The target is a DUF448 domain-containing protein from Bacillota.

Target sequence: MKKRKTPMRMCIACHEMKAKKELIRVVKSPEGEINIDLKGKVPGRGAYLCKNQICMDMAAKRRQLEKAFSIKIEQEVYEKLKAQLNEGEVD

Starting binder sequence: PYLEQVRDELERDDYYLLLDFEQALQQQNYQRAAIIRNEFLNIVKNMDEDTREKYIKIFLEIRRQFIQ

Co-folded model of the target and the binder:
């Protein structure tokens, strides 16, 4: 069989293509709500970020989610992303 | 609408990307449509050839319905 393709997305901060499992998905629901989507199952428009502090900080500083979704994004969304990164580092 | 007829051929994440593209065209927001197009093209570059060909055909058909 041919090489299996790995689903790839671009991090909105560093613009590197990464496997989806290396990224955190932020989703804008059809209703306009912004949620962190840990399992990739939440319906809506997705934006992706590397699972590291550098890209999280860059996205917050440059308002990268606003650019991706074309809506205003509350700073609390960026704070939740950073908090989720720390919680996901249980080990 | 064409996108809804082919919805089952798309992964859900990709469906919403193309829906955003279609809505941008409906609103005559060609600047946003171009941003979404570029994101779509980057995504399909990493797909297998069969999936990429299917996705590009769907994208081109959506665009054709709004930009003649």
């Amino acid at each position: 069989m041919k090489k299996r393709k790995t689903p790839m997305r671009m991090c909105i901060a560093c613009h590197e293509m990464k496997a989806k499992k290396e990224l955190i998905r932020v989703v804008k629901s059809p209703e306009g709500e912004i949620n962190i989507d840990l399992k990739g199952k939440v319906p809506g428009r997705g934006a992706y970020l590397c699972k590291n502090q550098i890209c999280m900080d860059m996205a917050a500083k440059r308002r990268q989610l606003e650019k991706a979704f074309s809506i205003k994004i509350e700073q609390e969304v960026y704070e939740k992303l950073k908090a989720q990164l720390n919680e996901g580092e249980v080990d | 609408p064409y996108l809804e007829q082919v919805r089952d051929e798309l992964e859900r994440d990709d469906y919403y990307l193309l829906l955003d593209f279609e809505q941008a065209l409906q609103q005559q927001n060609y600047q946003r449509a171009a941003i979404i197009r570029n994101e779509f093209l980057n995504i399909v570059k990493n797909m297998d050839e069969d999936t990429r060909e299917k996705y590009i055909k769907i994208f081109l058909e959506i665009r054709r319905q709004f930009i003649q």

Every structure and every effect on binding described here is a computed prediction, plausible perhaps, but never measured.

The first design makes the changes R12T/D13W/I43D. In the starting binder, which serves as the baseline, Arg12 hydrogen-bonds to the backbone of target Lys41, Asp13 pairs with target Arg9 and Arg25 and hydrogen-bonds to target Tyr48, and Ile43 rests against target Arg9. Predicted binding is much weaker, and the model cannot place the binder reliably. Losing the Asp13 network is a plausible cause, though the changes cannot be separated.

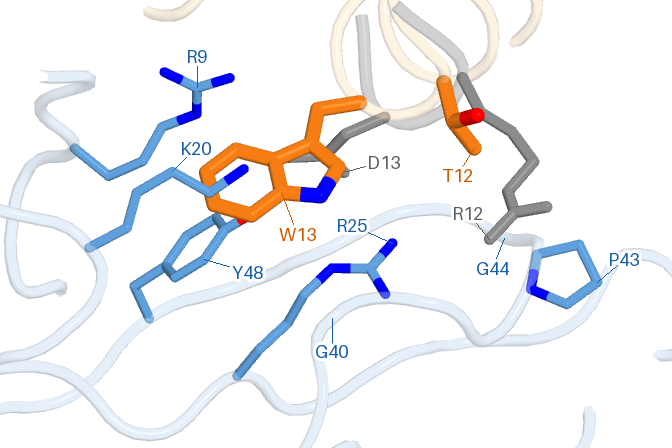
D13W and R12T overlaid on the baseline pose near target Arg9, Arg25 and Tyr48, with old side chains gray, new ones orange and target residues blue. Only one of the repeated predictions is pictured each time, with dashes for its possible hydrogen bonds; the description keeps to bonds found in a majority of the models.

Next comes E11D/D14W/L17G. Binder Glu11 only grazes target Lys20, Asp14 forms a salt bridge with target Arg9, and Leu17 lies against target Arg45. This design is far less likely to bind, by the model, and its position is uncertain. Tryptophan cannot replace the charge pair, and glycine both removes a packing side chain and tends to loosen a helix.

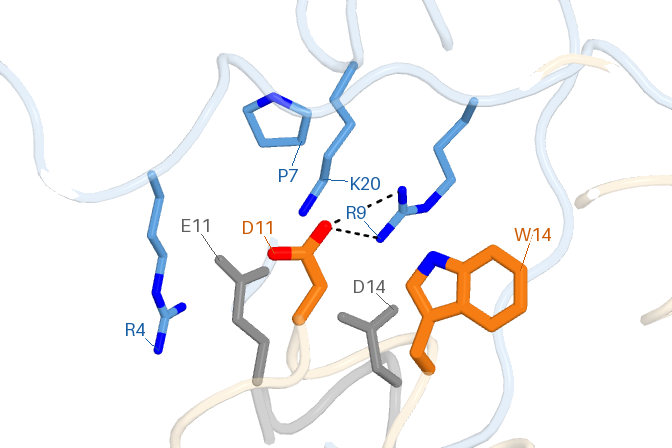
E11D and D14W beside target Arg9 and Lys20.

L17V/D20E/D48G alters both Leu17 and Asp20, which flank target Arg45, the aspartate through a salt bridge. Binder Asp48 just brushes target Lys5. The modelled interaction gets weaker. Glu20 keeps the bridge and adds one to target Lys28, but Val17 hardly reaches Arg45. The shorter side chain may cost more than the added pairing returns.

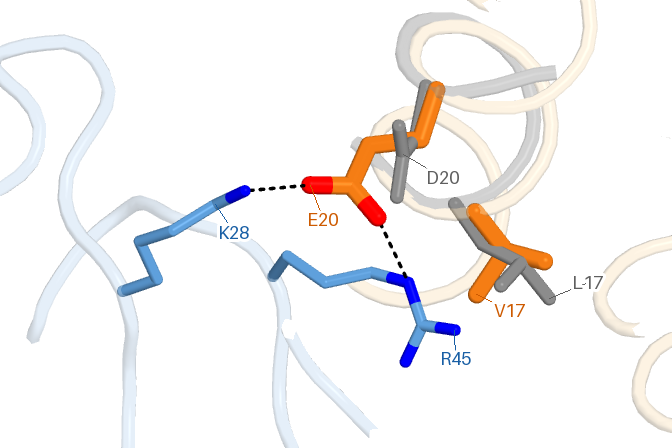
D20E and L17V with target Lys28 and Arg45.

In E11Y/Y16N/I43Q, the binder's Glu11 and Ile43 are replaced along with Tyr16, which lies over target Pro43 and Gly44. The result is expected to be a much weaker binder, with no dependable docking. Aromatic rings sit well on proline and exposed backbone, a fit that asparagine probably cannot reproduce.

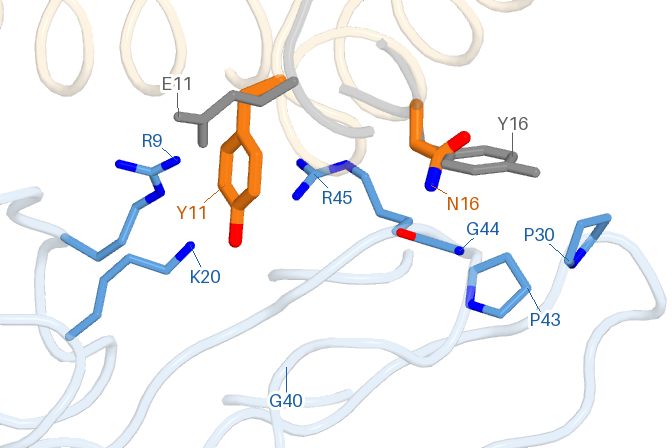
E11Y and Y16N overlaid on the baseline pose near target Lys20, Pro43 and Gly44.

R12H/D13N/N46H revisits the binder residues that hold target Lys41, Arg9 and Arg25. It also replaces Asn46, which touches target Met8 and makes a backbone hydrogen bond to target Lys5. Predicted binding weakens, and the pose becomes unclear. Asparagine has the shape of Asp13 without its charge, which may matter between arginines.

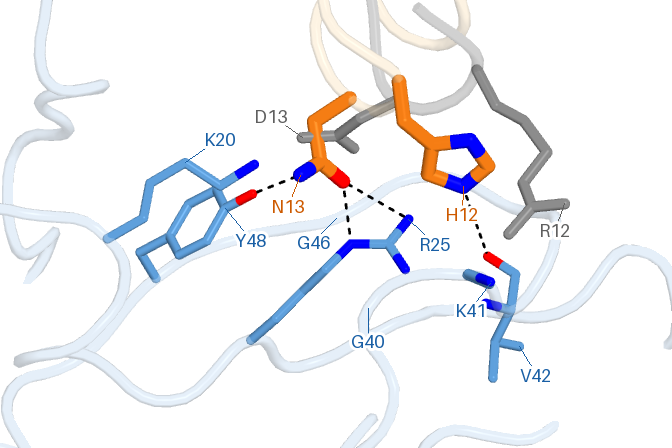
D13N and R12H near target Arg25, Lys41 and Tyr48.

D48K reverses the charge of a binder loop residue that lightly touches target Lys5. The modelled interaction is essentially unchanged. Lys48 only skims target Lys3, so this position seems to contribute little in this baseline.

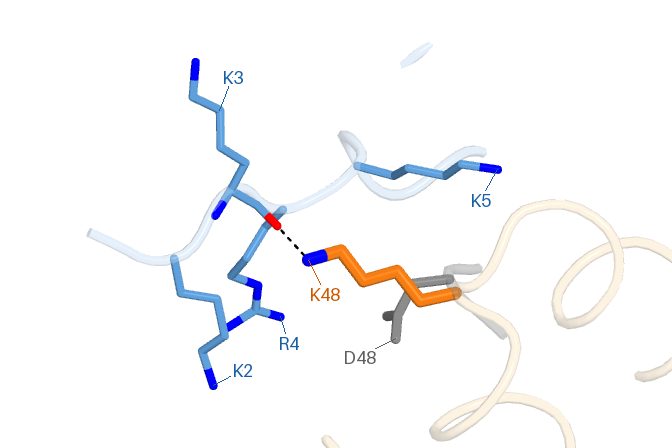
D48K beside target Lys2, Lys3, Arg4 and Lys5.

I36F puts an aromatic ring on the binder's third helix, where isoleucine has only a glancing contact with target Arg45. The change is computed to be highly unfavorable, leaving no trustworthy pose. So faint a contact does not explain the loss; the ring may crowd the interface or disturb the binder's own packing.

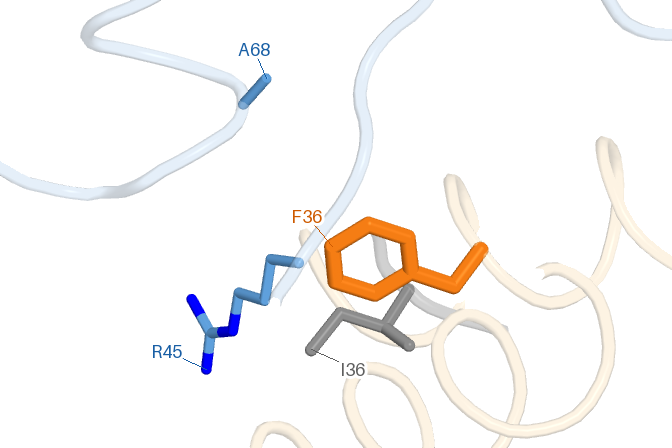
I36F near target Arg45 and Ala68.

I43E/M47E introduces acids at binder Ile43, against target Arg9, and Met47, at the fringe of target Lys5. By the model, the design is less likely to bind, and its placement is unresolved. Opposite charge is evidently not enough, perhaps because these hydrophobic residues also support the binder's fold.

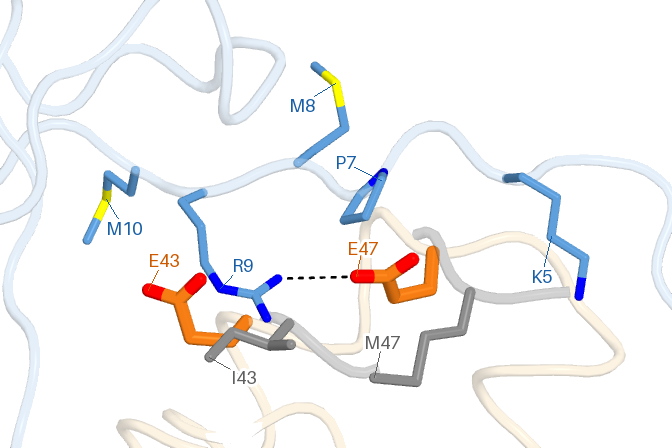
I43E and M47E near target Lys5, Met8 and Arg9.

D20K swaps the binder's salt-bridge partner for target Arg45 for a lysine. Predicted binding drops sharply, and the model finds no convincing arrangement. A positive charge here would face target Arg45 and Lys28, so attraction probably turns to repulsion.

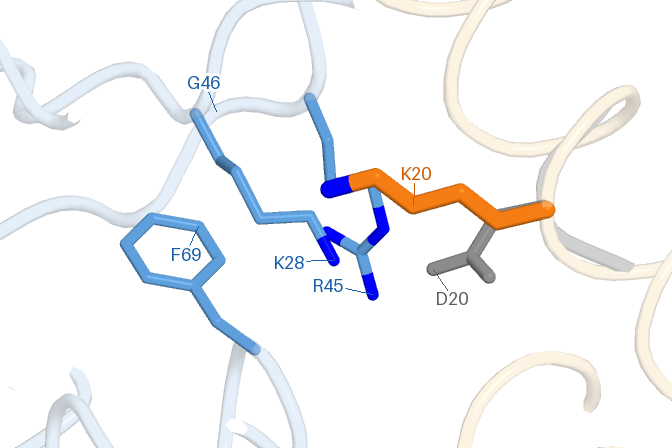
D20K overlaid on the baseline pose beside target Lys28 and Arg45.

I43R places arginine where the binder's isoleucine meets target Arg9. The modelled interaction gets stronger, and this design becomes the baseline. Arg43 still lies against Arg9, despite the like charges of that residue and target Arg45. Elsewhere, binder Arg32 gains a hydrogen bond to the backbone of target Lys67, and binder Asn42 shifts from target Met10 to Met17. Arginines can stack when nearby acids offset their charge, but the contacts do not clearly explain the gain.

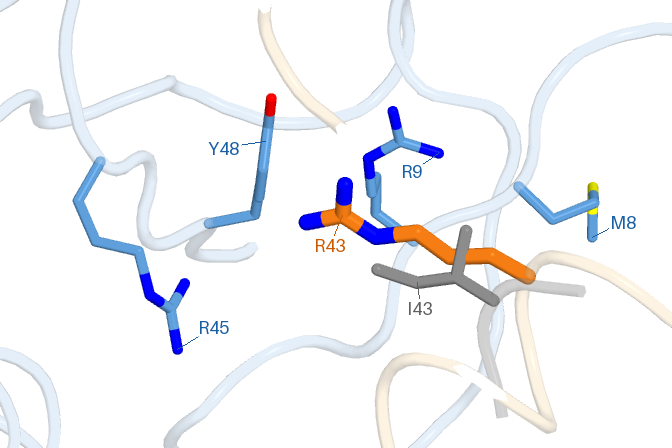
I43R with target Arg9 and Arg45.

R12Y/D13N replaces Arg12, now touching target Pro43 and the Lys41 backbone, and Asp13, still bound to target Arg9, Arg25 and Tyr48. The design is expected to bind far more weakly and has no reliable pose. Every attempt on this pair has lowered the prediction, although their individual roles remain entangled.

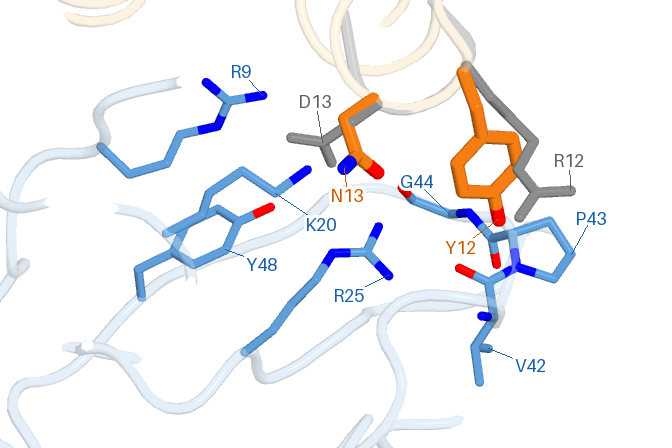
R12Y and D13N overlaid on the baseline pose near target Arg9, Arg25, Pro43 and Tyr48.

R32F/N46Y acts at opposite ends of the third helix. Binder Arg32 hydrogen-bonds to target Lys67, Ala68 and Ser70 while sitting near the like charge of target Arg45, and binder Asn46 touches target Met8. Predicted binding is stronger, and both changes join the baseline. Phe32 settles against target Ala68, Phe69 and Ser70, while Tyr46 spans target Met8 and Met17. Binder Asn29 picks up a hydrogen bond to Ser70, and Asp20 a bridge to target Lys28, though Glu39 loses its bridge to Arg45. Covering nonpolar surface and easing repulsion probably outweigh the lost bonds, but neither ring can be credited alone.

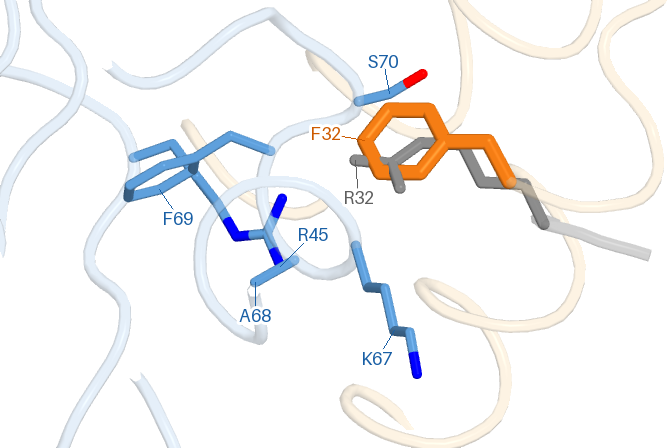
R32F beside target Ala68, Phe69 and Ser70.

Q26K/Q27K changes glutamines on the binder's second helix that have no lasting contact with the target. Predicted binding stays about level, so the baseline is kept. The lysines make no steady contact either, suggesting that positive charge is tolerated away from the interface.

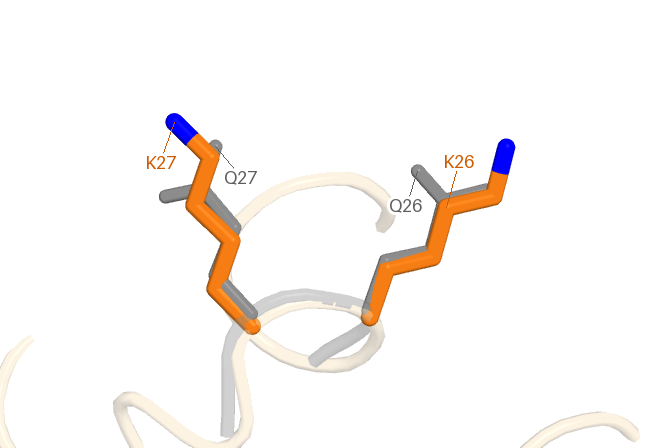
Q26K and Q27K, with no target residue close enough to draw.

L17Q/E39Q/R43W replaces Leu17 against target Arg45, Glu39 at the edge of target Arg9 and Met10, and Arg43 against Arg9. The combination is computed to be very unfavorable, and the docking is uncertain. Lost hydrophobic packing, a lost acid or the bulk of tryptophan could each be responsible.

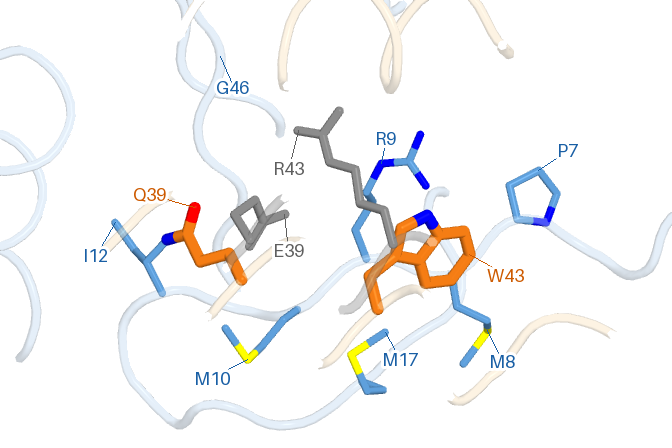
R43W and E39Q near target Met8, Arg9 and Met10.

L17E/I36Y changes binder residues that border target Arg45, Leu17 closely and Ile36 only marginally. The modelled interaction gets much weaker, with no settled pose. This agrees with the earlier phenylalanine result, suggesting that binder position 36 takes a ring poorly, so the effect of Glu17 is unknown.

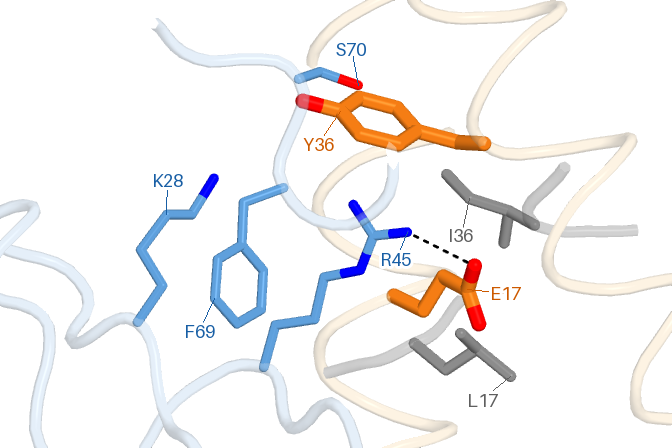
I36Y and L17E near target Lys28, Arg45 and Phe69.

D20A/F32E/E49D replaces Asp20, paired with target Lys28 and Arg45, and Phe32, seated on target Ala68, Phe69 and Ser70. Binder Glu49 has no steady partner. The model rates this design much less likely to bind and cannot position it with confidence. Removing a charge anchor while putting an acid on a largely nonpolar patch is the likely reason.

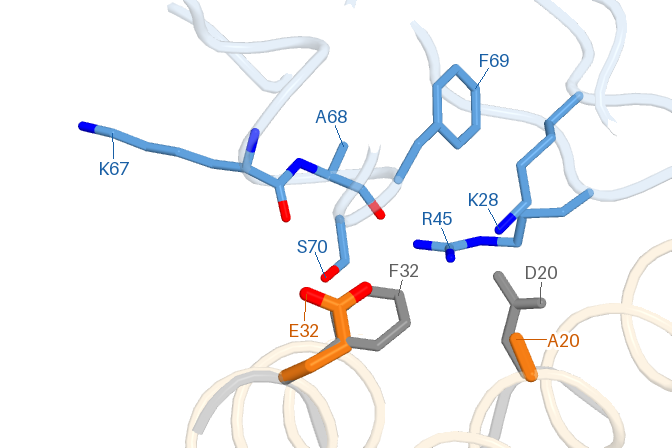
F32E and D20A overlaid on the baseline pose near target Lys28, Arg45 and Phe69.

In I35R/T51Q/E61R, binder Ile35 scarcely reaches target Lys67, while Thr51 and Glu61 on the fourth helix make no regular target contact. The design is expected to be a stronger binder and becomes the baseline. Arg35 now lies along Lys67 and Gln51 against target Arg4, while Arg61 stays clear and binder Asp20 loses its bridge to target Lys28. Longer side chains may widen the interface, though no single change is isolated.

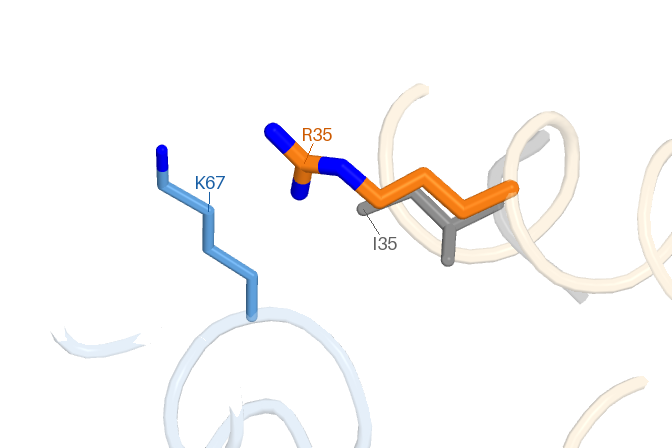
I35R beside target Lys67.

This is the best design overall. It carries R32F/I35R/I43R/N46Y/T51Q/E61R, and its predicted binding is far stronger than that of the start, with a confidently modelled interface.

Final binder sequence: PYLEQVRDELERDDYYLLLDFEQALQQQNYQFAARIRNEFLNRVKYMDEDQREKYIKIFLRIRRQFIQ

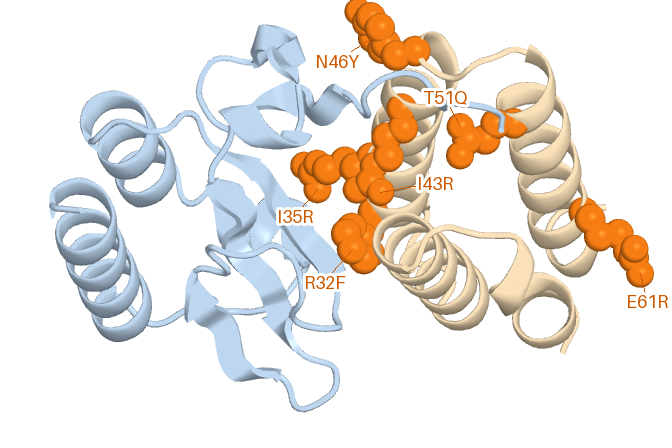
The final complex, with the target pale blue, the binder pale orange and side chains that differ from the start as orange spheres.

Against this positively charged target, the predictions favor precisely placed acids. Binder Asp13 and Asp14 meet the target's Arg9 region, binder Asp20 meets target Arg45, and in the final model binder Asp48 and Asp50 reach target Arg4. Around them, the predictions favor keeping binder Arg12 at the target's Lys41 backbone, Tyr16 over target Pro43 and Gly44, and Leu17 against target Arg45.

On the binder's third helix, the best model has aromatic rings at 32 and 46, covering the target's Ala68 and Phe69 patch and its Met8 and Met17. It also has long arginines at 35 and 43, with only the latter tested alone. The predictions argue against a positive charge at binder position 20, a ring at 36 and, less certainly, neutralizing Asp13 or replacing Leu17. Charge alone is a poor guide here, since arginine at 43 is favored while both designs with an acid there are predicted to bind more weakly.